Interviewer: The target is a bacterial Toll/interleukin-1 receptor domain-containing protein.

Target sequence: MKKVFISYAHRDESYKDELKTHLKSLERRAKIKIWDDRAIDAGDEWHDEIMNALEDADIILMLISNYFIDSDFIWDKELKRALERHEAKTARVIPIIIRPCDWYDLPFGKLQAVPRNGEAISTWDNPDEAYLFIAQQINRLLTP

Starting minibinder: MTKSEREKEAYDEMVAYAAKNYPDDPEAREGLELWKNKKDFYHASEILYDALKRQGITFDLNR

In silico complex, binder last:
Amino acid sequence: MKKVFISYAHRDESYKDELKTHLKSLERRAKIKIWDDRAIDAGDEWHDEIMNALEDADIILMLISNYFIDSDFIWDKELKRALERHEAKTARVIPIIIRPCDWYDLPFGKLQAVPRNGEAISTWDNPDEAYLFIAQQINRLLTP
Amino acid sequence: MTKSEREKEAYDEMVAYAAKNYPDDPEAREGLELWKNKKDFYHASEILYDALKRQGITFDLNR
């Protein structure tokens, strides 16, 4: 079972929730466990729990948008570390393009983005098909 | 002092600084409201860090 962390800008929470819905089958089949940031609520150890989940993750999904790219907080607290782990092969980082943005020249631009060919979810005629494609891509990466 | 304790102190300093110096900035106010109501401390921190950075102020949250 692979541990999954979802890195996203707070304004993109609806995309994170929709993605989790489409990944539910993989979670029910115990292929993945998605760390749930809403379980932390008002706990005194909220920071340690988030940072530990990022360090424990086998797969780091990054929801790419202008909000994500423009957040210096995400860069300083999550993205730099996620890319270090990817280069060290201790986690797999998967960019998920949720809205059109200029991401190709960024440090993660060399990674193979999903959905198909890095097309943004928001540009698909039926976004459910984009989420299905992403879930199928993730499932293929989990198969030995 | 542990790394975790230093980082928690850094977050508290950032929040206090924003509350003192930018209580009326629309972006900072959003983050301060979440923090005050003990809602979603991580996203509140994201909002505050980015709001202060747009004002030219950088907090080191990785002490």

Designer: All structures and binding outcomes here come from computation, not from experiment.

Interviewer: Which direction does affinity move with E46R, in the binder's third helix?

Designer: Downward, by prediction. The glutamate rests against target A9, H10 and F73, and hydrogen-bonds to both the backbone and side chain of H10. The arginine variant has no reliable pose, perhaps because a longer, positive side chain cannot accept those bonds.

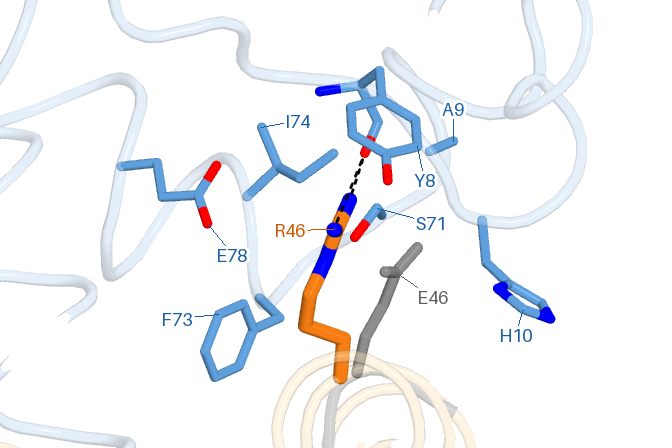
E46R beside target A9, H10 and F73, with the old side chain gray, the new one orange and target residues blue. Only one of the repeated predictions is pictured each time, with dashes for its possible hydrogen bonds; the discussion ignores those that don't recur across predictions.

Interviewer: Does E46P make this a weaker binder?

Designer: Yes, it is predicted to be weaker. Proline still touches target F73 but gives up A9 and both bonds to H10, and it may strain the helix. Farther away, binder K8 loses its salt bridges.

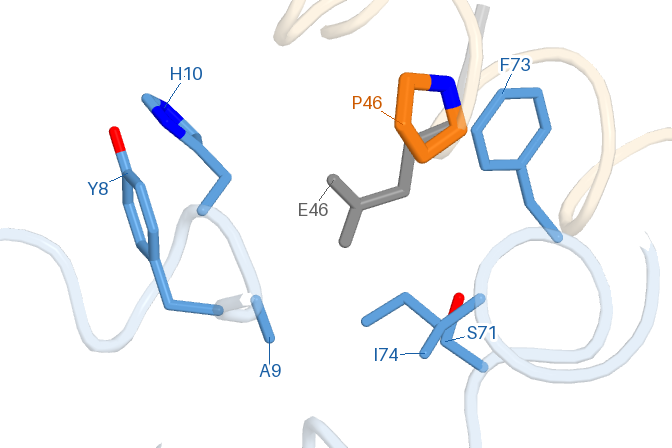
E46P with target A9, H10 and F73.

Interviewer: If the baseline acquires E46D, where would binding go?

Designer: Sharply downward, most likely, and no dependable pose emerges. Aspartate keeps the charge but is one carbon shorter, which suggests the acid needs glutamate's reach to engage target H10.

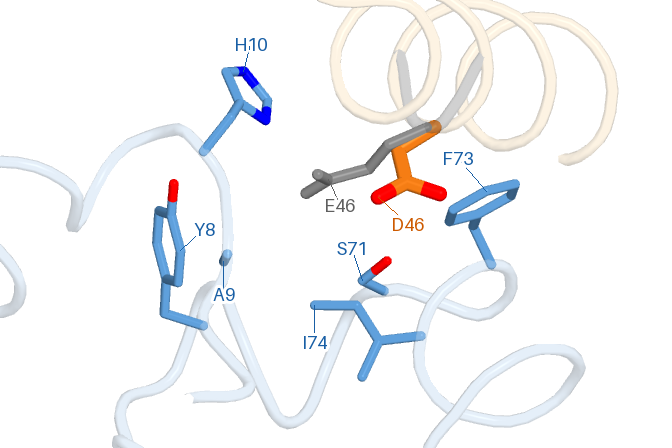
E46D overlaid on the baseline pose, near target A9, H10 and F73.

Interviewer: Does Y49M, in the same helix, render the binder less effective?

Designer: Yes, far less in the prediction. The tyrosine lies against target D72, F73 and D76, and hydrogen-bonds to D76. Methionine offers neither ring nor hydroxyl, which may be why its placement is uncertain.

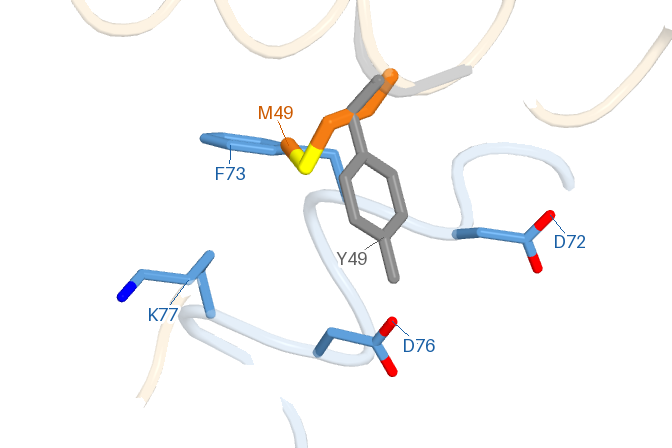
Y49M overlaid on the baseline pose, near target D72, F73 and D76.

Interviewer: What does Y49F do to binding?

Designer: Decline, and the computed drop is large, with no trustworthy pose. Phenylalanine removes only the hydroxyl, so the bond to target D76 appears to matter greatly.

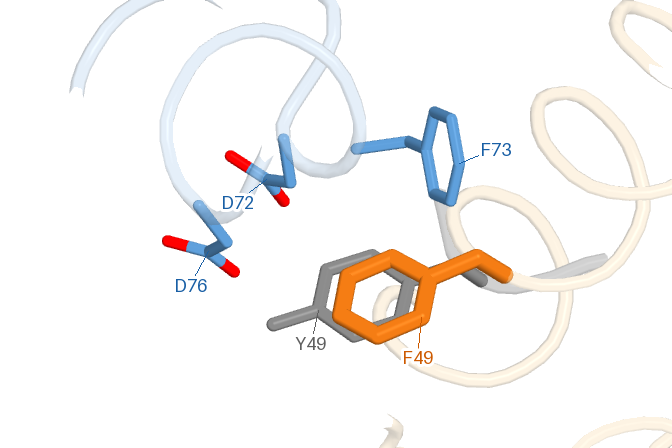
Y49F with target D72, F73 and D76.

Interviewer: Which way does affinity move with S4D, in the first helix?

Designer: Predicted affinity falls. The serine hydrogen-bonds to target D48, whereas aspartate puts a negative charge beside both E45 and D48. Repulsion is the likely cost, and binder K8 also loses its salt bridges to that pair.

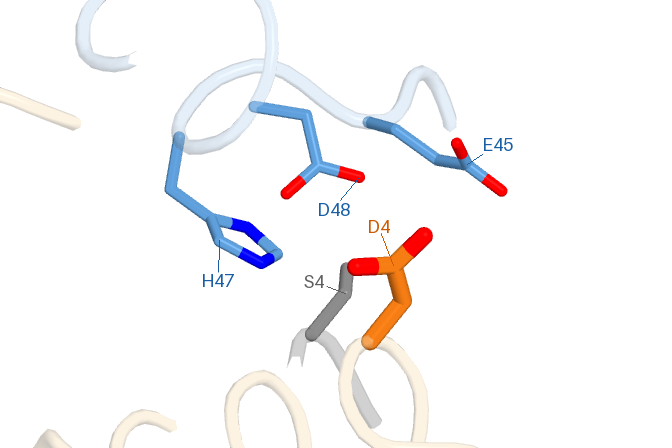
S4D with target E45, H47 and D48.

Interviewer: Does Y49W weaken binding?

Designer: Yes, the modelled binding is weaker. Tryptophan keeps contact with target D72 and F73 but loses D76, although binder N62 gains a hydrogen bond there. Its broad ring may soften the loss, but all three replacements suggest that the tyrosine hydroxyl is hard to do without.

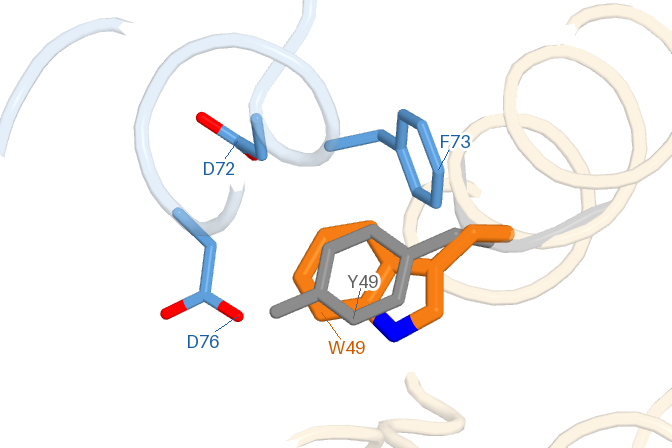
Y49W with target D72, F73 and D76.

Interviewer: Suppose the baseline takes K8Y, in the first helix. What happens to binding?

Designer: It is expected to drop steeply. The lysine forms salt bridges with target E45 and D48, and the tyrosine variant cannot be placed with confidence. A bulky, uncharged ring may fit that acidic patch poorly.

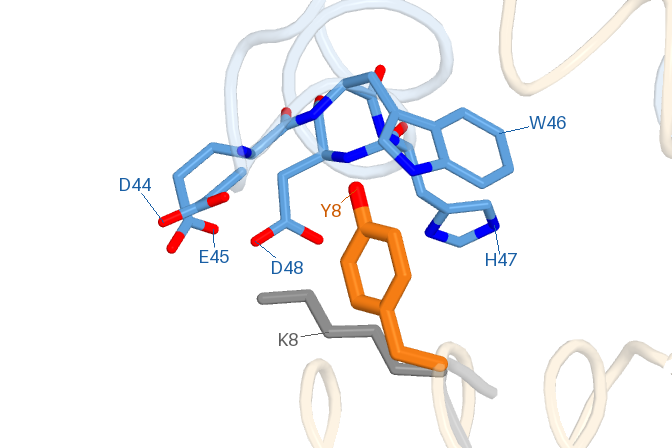
K8Y overlaid on the baseline pose, near target E45, H47 and D48.

Interviewer: Does H43F, in the third helix, make the binder less effective?

Designer: No, it is predicted to be more effective, and it becomes the baseline. Histidine touches target Y8 and H10 and hydrogen-bonds to Y8. Phenylalanine gives up the bond but keeps both contacts and reaches E13, so nonpolar packing seems more valuable here. Binder D40 also gains a salt bridge with target R38, while binder E7 lets go of target H47.

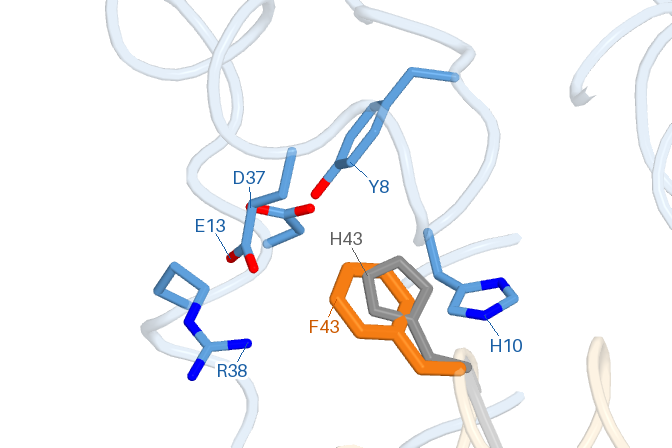
H43F with target Y8, H10, E13 and R38.

Interviewer: How would you sum up the neighboring swap, Y42R?

Designer: Improvement, as computed, so it joins H43F in the baseline. Tyrosine sits against target W46, I50, M51, F73 and E78, hydrogen-bonding to E78. Arginine keeps the packing on W46, I50 and F73, forms a salt bridge with E78 and bonds to the backbone of target Y8. Its long stem and charged tip plausibly suit a hydrophobic site containing an acid, even though binder K53 loses its salt bridge to target D72.

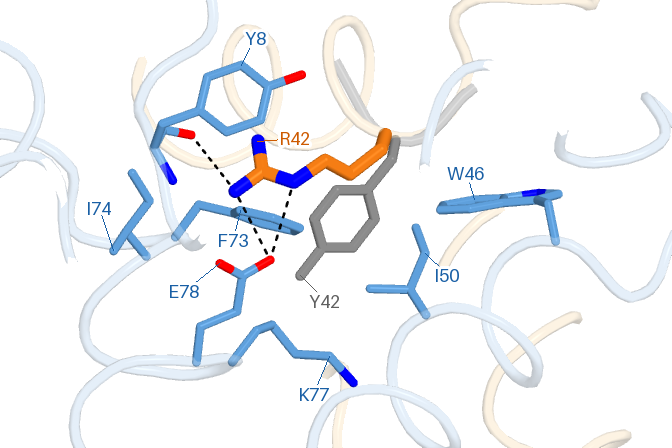
Y42R with target Y8, W46, I50, F73 and E78.

Interviewer: Where does affinity go with F41L, one position earlier?

Designer: Predicted affinity stays about level, so the swap is not kept. Leucine meets target A42 and W46 just as phenylalanine does. A hydrophobic side chain seems sufficient, with or without a ring.

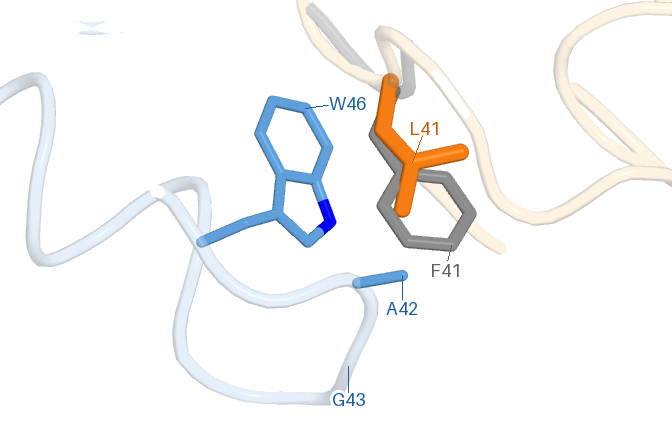
F41L with target A42, G43 and W46.

Interviewer: Does K8S make it a weaker binder?

Designer: No, modelled binding is essentially unchanged, and the lysine stays. In this baseline it only leans on target D44, its earlier salt bridges gone. Serine instead hydrogen-bonds to target E45 and H47. The charge looks dispensable now, so tyrosine's earlier trouble may reflect bulk, though the baseline has changed since.

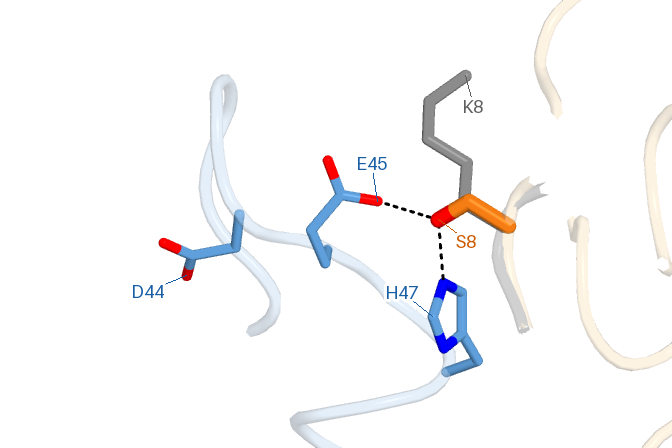
K8S with target D44, E45 and H47.

Interviewer: If the baseline acquires I57V, in the loop after the third helix, which way would binding move?

Designer: Probably nowhere, according to the prediction. Neither isoleucine nor the smaller valine makes lasting contact with the target, and the baseline keeps isoleucine.

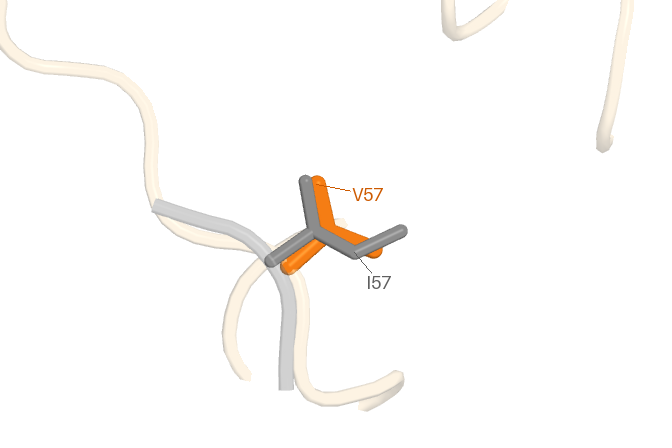
I57V, with no target residue near enough to draw.

Interviewer: Does E7L, in the first helix, leave the binder less effective?

Designer: Yes, in the computed result. The glutamate now forms a salt bridge with target K77, despite sitting near the negative D48. Leucine removes both interactions and settles against target H47. The salt bridge is apparently worth more than the added packing and relief from repulsion.

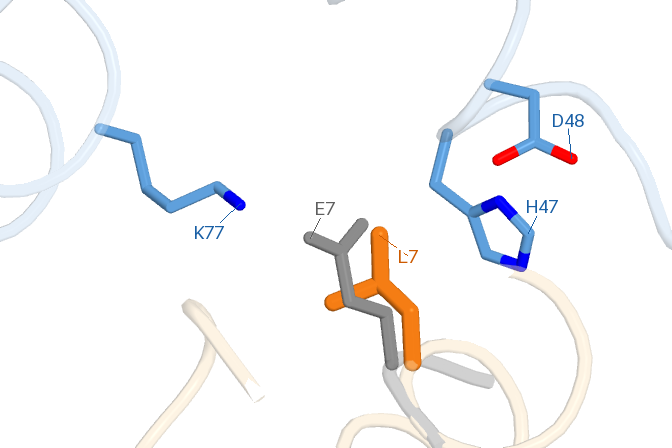
E7L with target H47, D48 and K77.

Interviewer: Give me a verdict on the effect of K20E, further along that helix.

Designer: None, or close to it, in predicted binding. Neither residue engages the target steadily, which probably explains why reversing the charge matters so little. Binder K8 picks up contact with target H47 without evident benefit, and the swap is set aside.

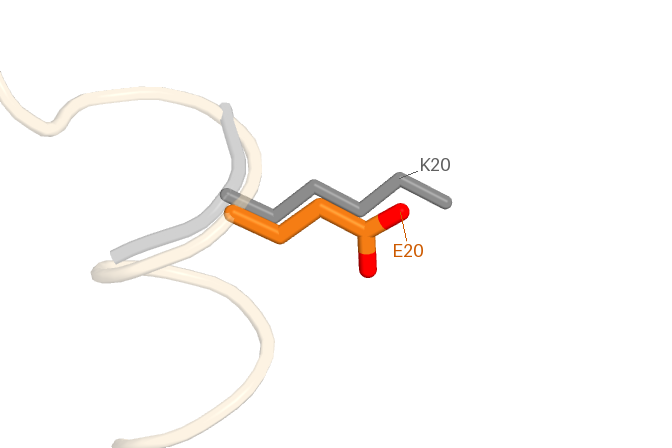
K20E, with no target residue close enough to show.

Interviewer: Which direction does affinity move with E46R on the present baseline?

Designer: Steeply downward, by prediction. The glutamate still rests on target A9, H10 and F73 and bonds to H10, and arginine again yields no credible pose. The nearby swaps do not seem to relax the need for glutamate.

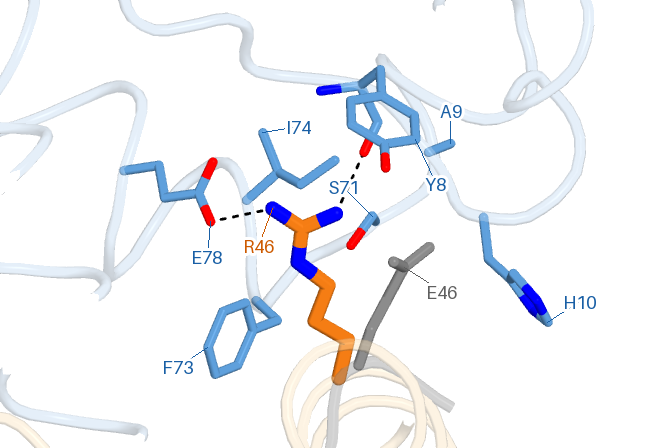
E46R with target Y8, A9, H10 and F73.

Interviewer: Which design comes out best overall?

Designer: The one carrying H43F and Y42R. It is predicted to bind far better than the starting design, and its interface is modelled with confidence.

Final sequence: MTKSEREKEAYDEMVAYAAKNYPDDPEAREGLELWKNKKDFRFASEILYDALKRQGITFDLNR

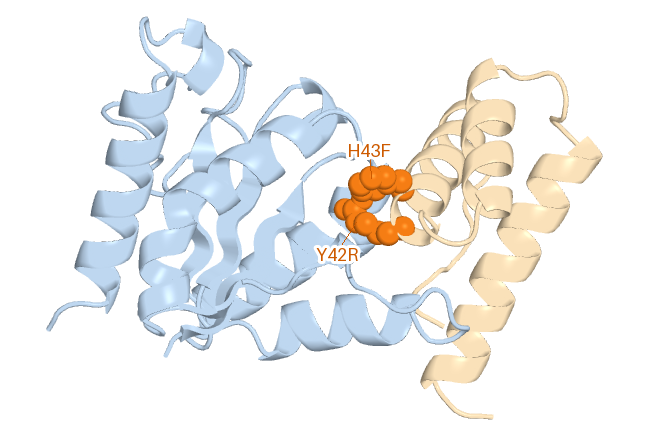
The whole final complex, with the target pale blue, the binder pale orange and the side chains that differ from the start as orange spheres.

Interviewer: What does this target want from a binder?

Designer: The predictions favor an interface carried by the binder's third helix. They call for glutamate at 46 to bond with target H10, and tyrosine at 49 to cover target D72 and F73 while bonding to D76. Arginine at 42 combines packing on target W46, I50 and F73 with a salt bridge to E78. Phenylalanine suits 43, against target Y8, H10 and E13, and either phenylalanine or leucine serves at 41.

In the first helix, they favor serine at 4 beside target D48, glutamate at 7 for target K77, and lysine or serine at 8. The swaps at 20 and 57, away from the interface, make little difference. The predictions argue against shortening the acid at 46 or replacing it with arginine or proline, losing the hydroxyl at 49, and trading the salt bridge at 7 for hydrophobic contact. Near the target's acidic E45 and D48, they also disfavor aspartate at 4 and tyrosine at 8.